Side-chain swaps in a nanobody designed against a PqqD family chaperone

The target was a PqqD family chaperone of lasso peptide biosynthesis from Nocardiopsaceae, possibly one domain of a larger protein. The site combined a stretch of β-strand, neighbouring loop residues and an adjacent helical surface.

Target sequence: MLRLPDHVALTATGDGAMLLDTRTGRVFHLNTTGHHALLGALAGGPDGAARRLRERYGITAERARSDAAAVLAALAQHHLLVESAL

Starting nanobody (VHH) sequence: QVQLVESGGGLVQPGGSLRLSCAASGRGFSSYYMNWVRQPPGKGLEWVSGISPDGGTTTYADSVEGRFTIIRDNDKKMVYLQMTSLKTEDTAVYYCAKGEDEFLTLLNDYEGQGTQVTVSS

The predicted pose of the binder on its target:
Amino acid sequence: MLRLPDHVALTATGDGAMLLDTRTGRVFHLNTTGHHALLGALAGGPDGAARRLRERYGITAERARSDAAAVLAALAQHHLLVESAL
Amino acid sequence: QVQLVESGGGLVQPGGSLRLSCAASGRGFSSYYMNWVRQPPGKGLEWVSGISPDGGTTTYADSVEGRFTIIRDNDKKMVYLQMTSLKTEDTAVYYCAKGEDEFLTLLNDYEGQGTQVTVSS
Repeated sequence: MLRLPDHVALTATGDGAMLLDTRTGRVFHLNTTGHHALLGALAGGPDGAARRLRERYGITAERARSDAAAVLAALAQHHLLVESAL
Repeated sequence: QVQLVESGGGLVQPGGSLRLSCAASGRGFSSYYMNWVRQPPGKGLEWVSGISPDGGTTTYADSVEGRFTIIRDNDKKMVYLQMTSLKTEDTAVYYCAKGEDEFLTLLNDYEGQGTQVTVSS
């Protein structure tokens, strides 16, 4: 199950979302596509992210999976998304 | 490591135009996403615009879309922000910042002093 760490705050904005890592003070902007991918991932894992992108943007399943994977990898690289209870 | 220096700010009237420049030095400029971020007086950082490494994809905050254009020149290691139809709300210190991807930008990863844009009658 994918989740935000407790020290990462997510705030929706008109242009996507902002994430604040309260341990490091880093402030991130996640664009609208990335925000939807994140919401989908929190609800249904990597498949949930891809599904949400496909449904919202009408793109192919292949492109949705690729974009979702890229968003999730970027979030994980900065420790903004972690796997729990596995 | 990329070093970034902003310039081109100034005092302009509402409706005016201004072009900001970001000079990069160091290695790897052509592989980075580049962004403009700004800090209005007394407020936190706001993302303004982003551009892909090859310049083929540009993105803009809703508040500036249609008025600002981000441009890059990889040969000269330059990023520009062409601003038109400026509003008093655009008053801020503007910074350029590097990024590694299209979706996620670290807003406080700037290294320069920024360039002040003041839009006032």

All structures and binding outcomes here were predicted by computer, and none was measured. Residues are numbered sequentially along each chain, without an antibody numbering scheme.

The starting binder met the target mainly through its CDR3 loop. Binder F103, T105 and L107 formed backbone hydrogen bonds with target N31, H29 and V27, respectively, while binder L104 lay between the strand and a helix. Outside the loop, binder W47 and D62 touched target H29 and D15. Each trial altered the current lead, the best binder up to that point, beginning with the starting design.

Trial 1, E100L+N108I, was predicted to be very harmful. Binder E100 had hydrogen-bonded to target Q77, and binder N108 had bonded to the backbone of target G25 and V27 while resting against R26. The variant could not be placed reliably on the target. Neither new side chain can form hydrogen bonds, which may have mattered, but the two swaps could not be judged separately.

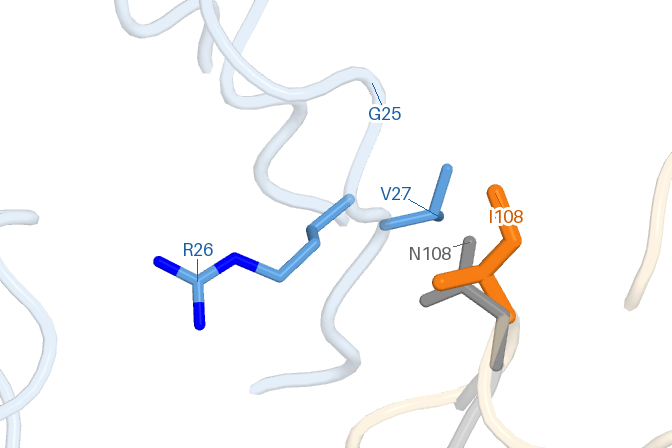
N108I is shown with target G25, R26 and V27, with the old side chain gray, the new one orange and target residues blue. These views use one predicted model apiece and draw its polar contacts as dashes; the text counts only contacts that most of the models share.

In trial 2, F103L gave a large predicted loss. Binder F103 had lain against target N31, T33, D67, A70 and V71, and with leucine no dependable binding arrangement emerged. Leucine is also hydrophobic, so the size or flat shape of the ring probably mattered on this patch.

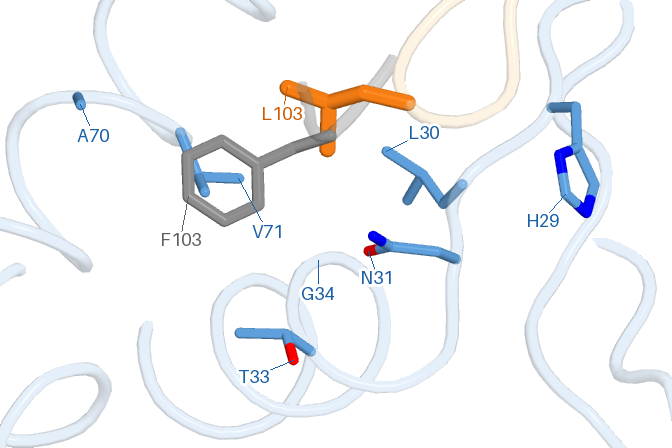
F103L is shown with target N31, T33, A70 and V71.

Trial 3 tested E100K, which was predicted to be helpful and became the current lead. The glutamate's hydrogen bond to target Q77 gave way to a glancing touch from lysine, and binder F103 lost its packing against target N31. These contacts did not explain the gain. Reversing one charge in the binder's acidic run of E100, D101 and E102 may have eased repulsion within the loop.

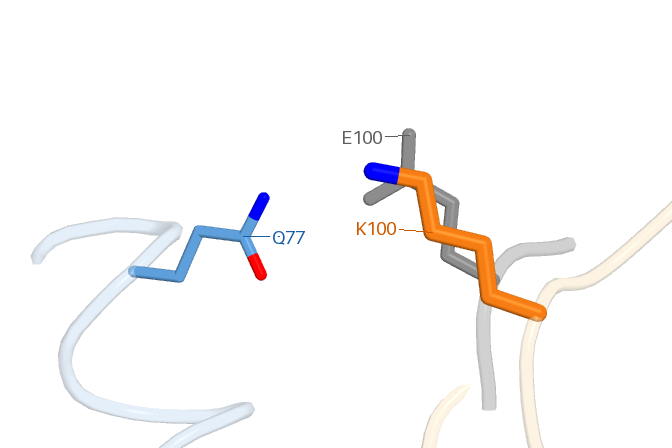
E100K is shown beside target Q77.

T105P, in trial 4, produced a large predicted loss. Binder T105 had shared a backbone hydrogen bond with target H29, whereas the proline variant had no well-defined position on the target. Proline lacks an amide hydrogen and restricts the backbone, so it probably disrupted pairing with the target strand.

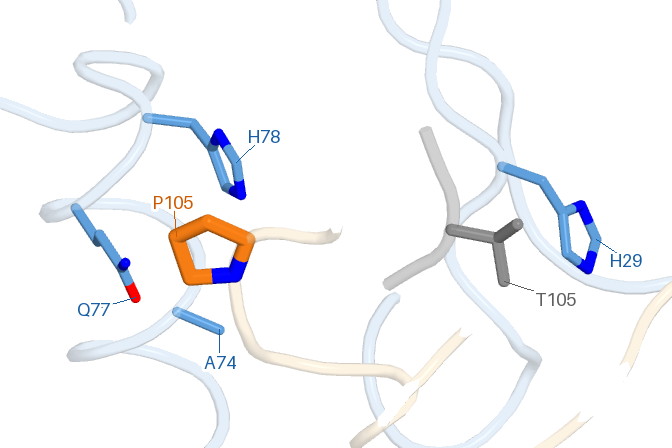
T105P is overlaid on the earlier design's pose, with target H29, A74, Q77 and H78.

Trial 5 made the pair E102N+L107Y and was predicted to be strongly harmful. Binder E102 had made a backbone hydrogen bond to target N31, and binder L107 had paired with the backbone of target V27 while covering V27, F28 and H29. The new complex was too uncertain to interpret. Tyrosine may have been too bulky against the strand, although the swap at 102 could also have contributed.

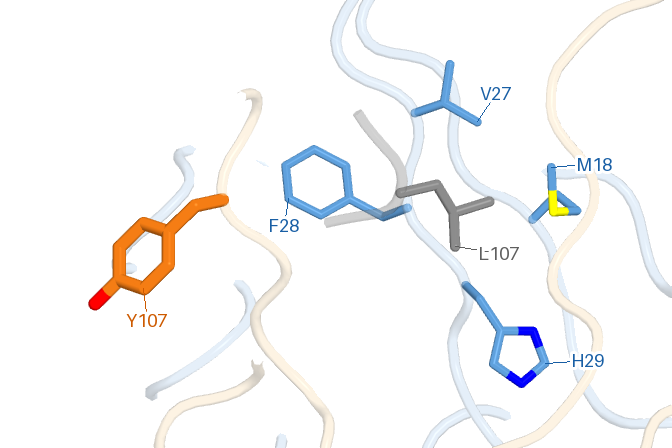
L107Y is overlaid on the earlier design's pose, with target M18, V27, F28 and H29.

For L104R in trial 6, the outcome was a large predicted loss. Binder L104 had nestled among target F28, L30, A74, L75, H78 and L80, and the arginine variant found no reliable fit. This mostly hydrophobic pocket probably could not accommodate a long, charged side chain, which is costly to remove from water.

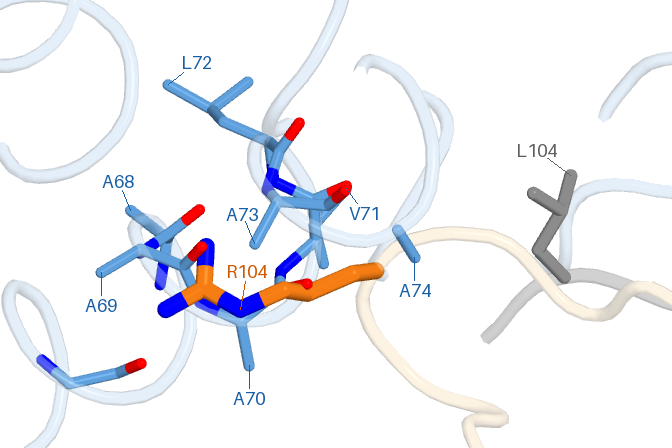
L104R is overlaid on the earlier design's pose, with target residues including A70, V71 and A74.

Trial 7, F103Y+T105A, was predicted to be very harmful. Both positions kept their backbone bonds, to target N31 and H29, and tyrosine touched target T33 and V71 just as phenylalanine had in the current lead. The contacts therefore offered no explanation. A poorly accommodated hydroxyl at 103 or the loss of a strand-favouring branched residue at 105 could have been responsible.

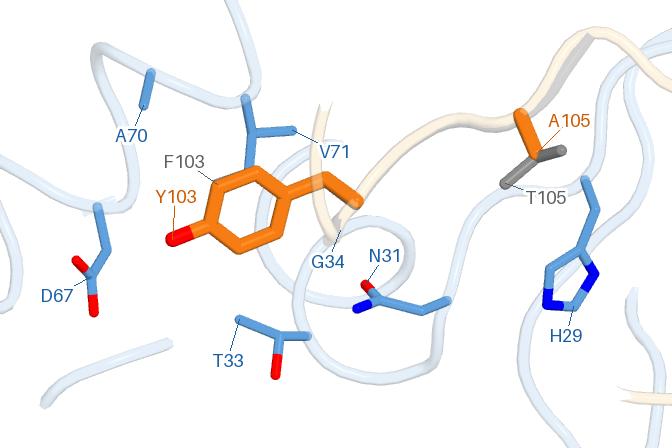
F103Y+T105A is shown with target H29, N31, T33 and V71.

With F103L+N108M, trial 8 returned a large predicted loss. Binder F103 had contacted target T33 and V71, and binder N108 had hydrogen-bonded to the backbone of target G25 and V27. No trustworthy pose was obtained for the variant. Because F103L had already been damaging alone, the result said little about methionine at 108.

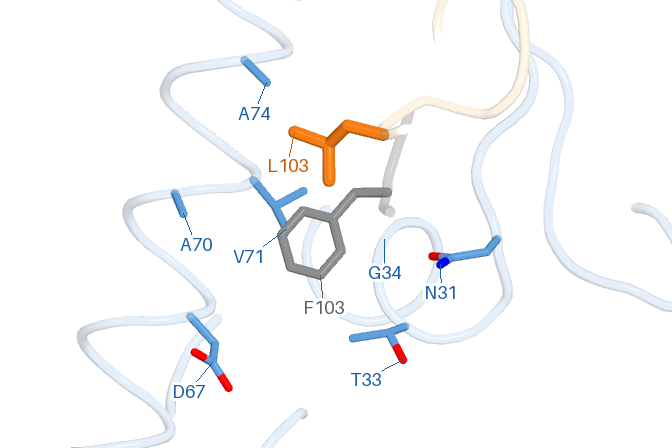
F103L is shown with target N31, T33, V71 and A74.

Trial 9 introduced T105V, a large predicted gain that joined E100K in the current lead. Valine kept the backbone hydrogen bond with target H29 and added packing against that residue. Threonine and valine have nearly the same β-branched shape, but valine carries a methyl in place of the hydroxyl. The swap probably preserved the extended backbone while offering the histidine a better nonpolar surface.

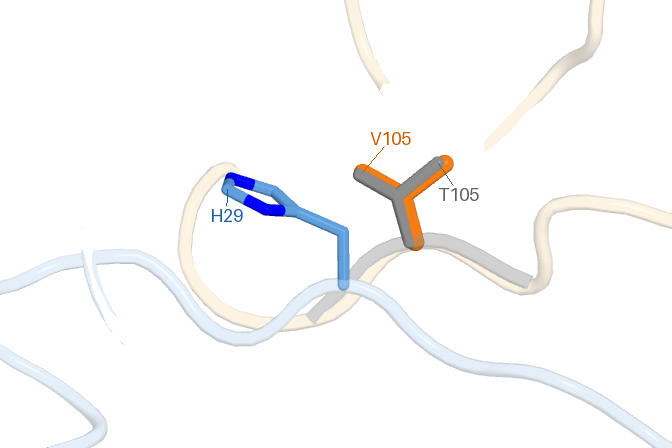
T105V is shown beside target H29.

In trial 10, V105P+L106E was predicted to be severely harmful. Binder V105 had bonded to and rested on target H29, and binder L106 had lain across target R26 and F28. The variant's placement was uncertain. Proline at 105 had been enough to cause a large loss in trial 4, making it the likelier cause, though this trial did not separate the swaps.

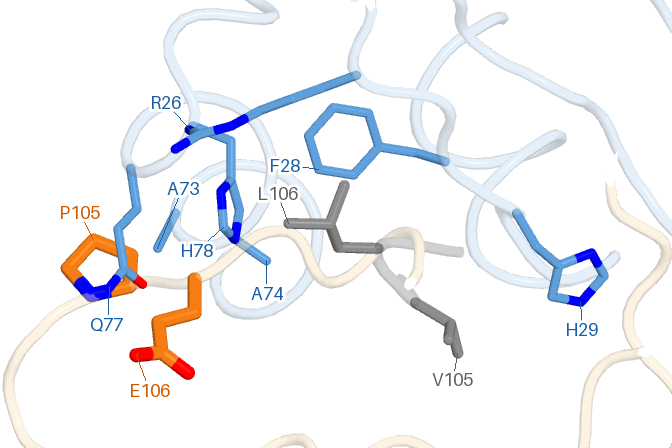
V105P+L106E is overlaid on the earlier design's pose, with target R26, F28 and H29.

D101Y alone, in trial 11, led to a large predicted loss. Binder D101 had only grazed target A74, and the tyrosine variant could not be positioned with confidence. So slight an original contact did not account for a loss of this size.

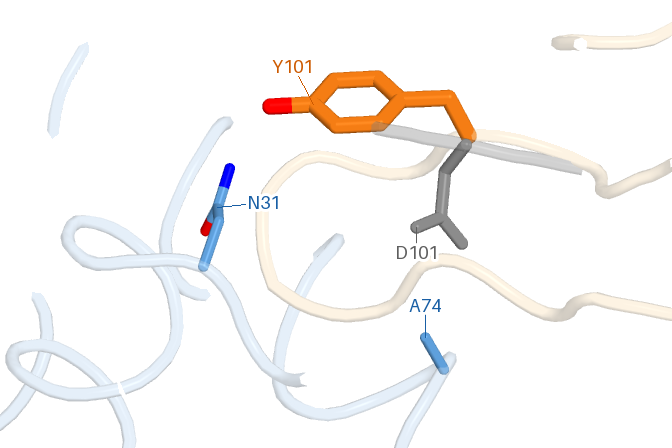
D101Y is overlaid on the earlier design's pose, with target N31 and A74.

Trial 12 examined L106E+N108P, which was predicted to be very harmful. Binder E106 replaced leucine's packing against target R26 with a salt bridge and stayed against target F28, while binder L107 gained contact with target M18. Binder P108, however, made no lasting contact, giving up the asparagine's hydrogen bonds to target G25 and V27 and its packing against R26. Releasing this end of the loop plausibly outweighed the new interactions.

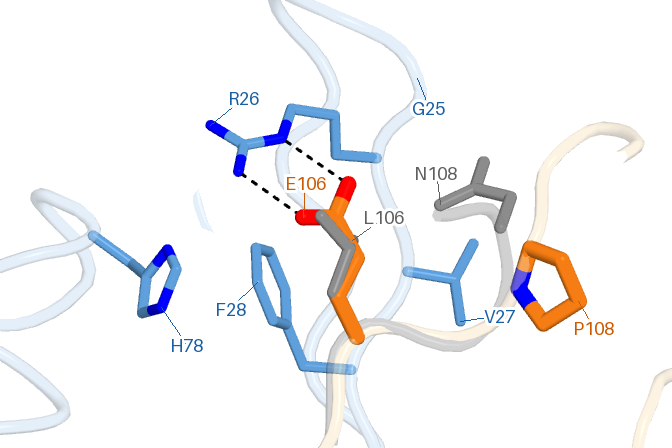
L106E+N108P is shown with target G25, R26, V27 and F28.

In trial 13, F103Q brought a large predicted loss. Binder F103 had covered target T33, A70 and V71, and no reliable complex was found with glutamine. A flexible polar amide was probably a poor match for this largely nonpolar patch. Together with F103L, the result pointed to a need for the aromatic ring.

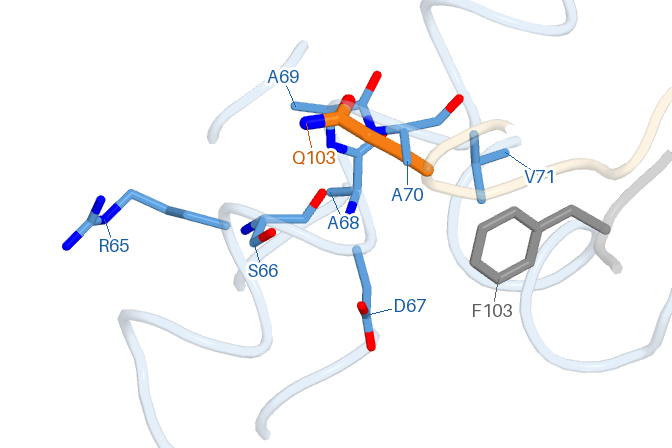
F103Q is overlaid on the earlier design's pose, with target residues including D67, A70 and V71.

V105M, the swap in trial 14, was predicted to be strongly harmful. Methionine retained the backbone bond with target H29 but lost valine's packing there, although binder D62 gained packing against target D15. Hydrophobicity alone thus seemed insufficient at 105, where valine's compact, branched shape probably mattered too.

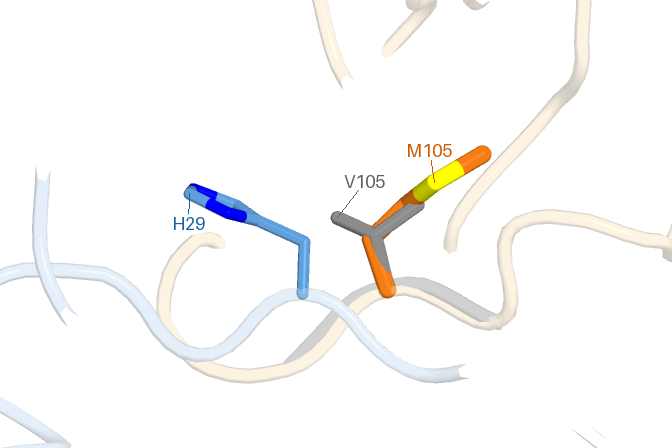
V105M is shown beside target H29.

Trial 15 tested L106E by itself, and it was predicted to be harmless, with no clear gain to carry forward. Glutamate again formed a salt bridge with target R26 and lay against F28. Meanwhile, binder V105 lost its packing against target H29, and binder N108 lost its bond to target G25, so the changes may have cancelled out. The comparison with trial 12 implicated N108P in that earlier loss.

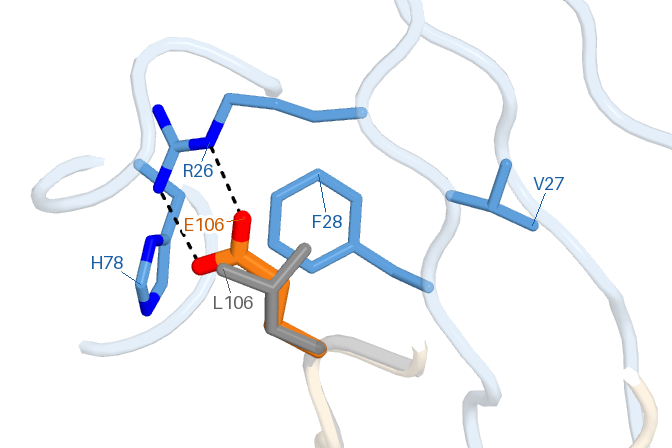
L106E is shown with target R26, V27, F28 and H78.

Trial 16, D101Y+L106E, gave a predicted gain, and both swaps entered the current lead. Where aspartate had only brushed target A74, binder Y101 packed against it and hydrogen-bonded to target Q77. Binder E106 formed its salt bridge with target R26 and kept contact with F28. Binder F103 also reached target A74, while binder E102 lost its backbone bond to target N31 and binder L104 lost contact with target L30 and L80.

On the same parent, D101Y alone had been very harmful and L106E alone neutral, so the gain belonged to the pair. The salt bridge may have steadied a loop position that let tyrosine meet the helix, but the contacts did not establish this.

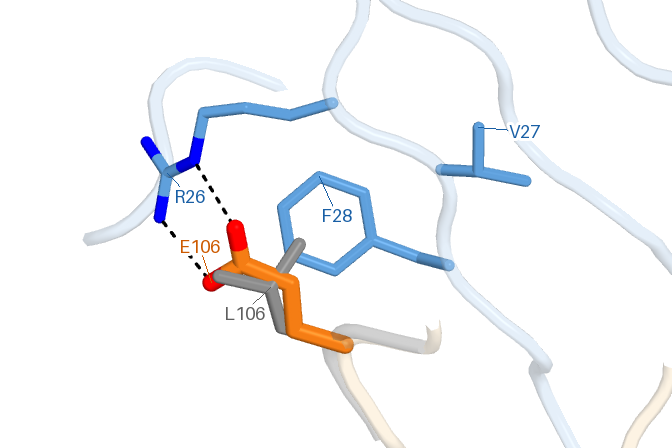
L106E is shown with target R26, V27 and F28.

In trial 17, E102R+E106I was predicted to be harmful. Binder E102 had scarcely touched target N31, whereas arginine made a backbone bond to it and a salt bridge with target D67. Binder I106 stayed against target F28 but lost the salt bridge with R26. Binder Y101 added packing and a hydrogen bond with target H78, and binder F103 traded packing against target A74 for N31. The loss despite these new contacts fitted the idea that Y101 depended on E106, although harm from R102 could not be excluded.

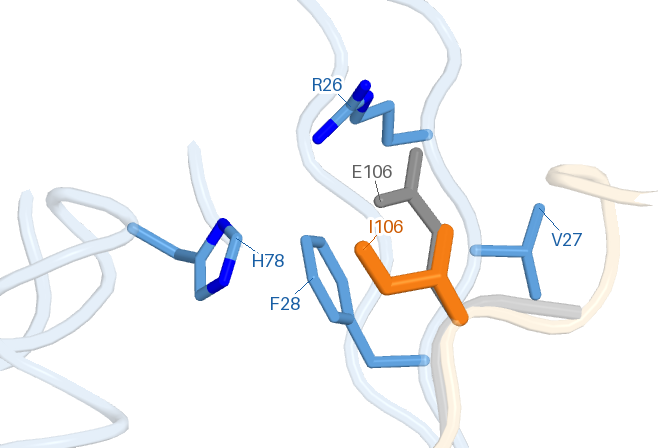
E106I is shown with target R26, V27, F28 and H78.

S31K, in trial 18, produced essentially no predicted change and was not kept. Neither serine nor lysine at this binder position made a persistent contact with the target, which probably explained the tolerance.

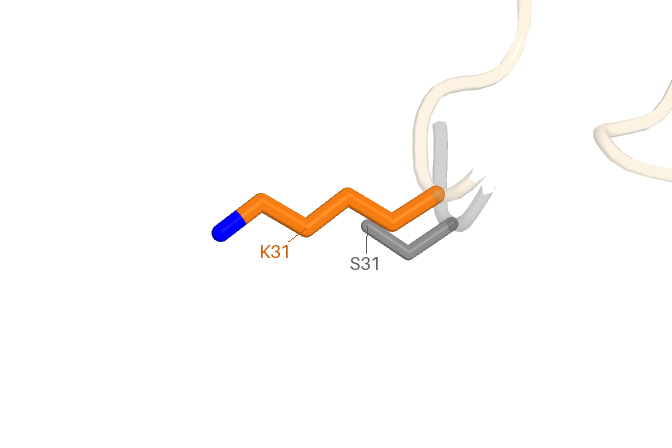
S31K is shown with no target residue close enough to be drawn.

Trial 19, Y101F+V105N, resulted in a large predicted loss. Binder F101 still rested on target A74 but lacked the hydroxyl to bond with Q77. Binder N105 kept the backbone bond with target H29 without valine's packing. Elsewhere, binder L104 regained target L30, binder L107 lost target F28, and binder D62 lost both its backbone bond and its like-charge proximity to target D15. Each swap removed a plausibly useful interaction, so neither could be blamed alone.

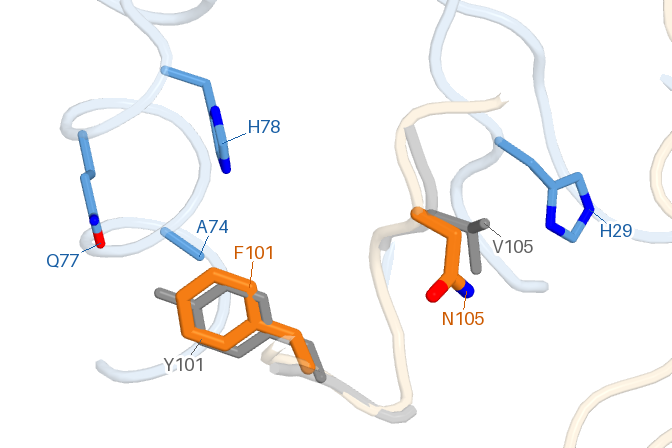
Y101F+V105N is shown with target H29, A74, Q77 and H78.

The best design overall came from trial 16 and carried E100K+D101Y+T105V+L106E. It showed a large predicted gain over the start, and its interface was modelled with confidence.

Final nanobody sequence: QVQLVESGGGLVQPGGSLRLSCAASGRGFSSYYMNWVRQPPGKGLEWVSGISPDGGTTTYADSVEGRFTIIRDNDKKMVYLQMTSLKTEDTAVYYCAKGKYEFLVELNDYEGQGTQVTVSS

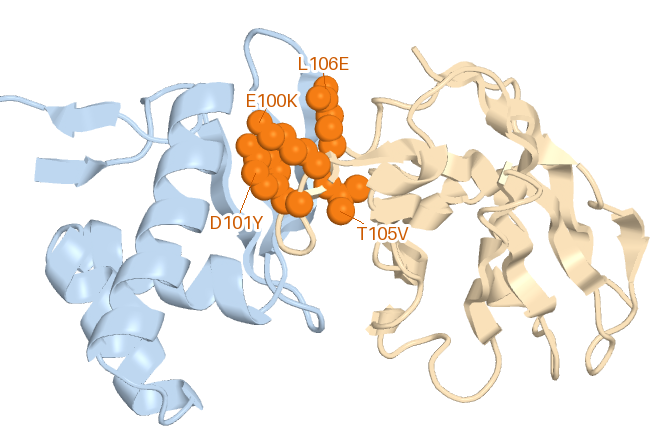
The whole final complex is shown with the target pale blue, the binder pale orange and the side chains that differ from the start as orange spheres.

Overall, the predictions favoured a binder loop whose backbone paired with target N31, H29 and V27 through positions 103, 105 and 107. They favoured phenylalanine at binder 103 against target A70, V71 and A74, leucine at 104 in the pocket around target F28 and L75, and compact, branched valine at 105 against target H29. Leucine at binder 107 and a hydrogen-bonding asparagine at 108 also appeared worth keeping, though both were changed only alongside other swaps. Around this core, lysine was preferred to glutamate at binder 100, and tyrosine at 101 helped only together with a glutamate at 106 that bridged to target R26.

The predictions argued against proline at binder 105 or 108, arginine at 104, leucine or glutamine at 103, methionine at 105, and tyrosine at 101 without its partner swap at 106.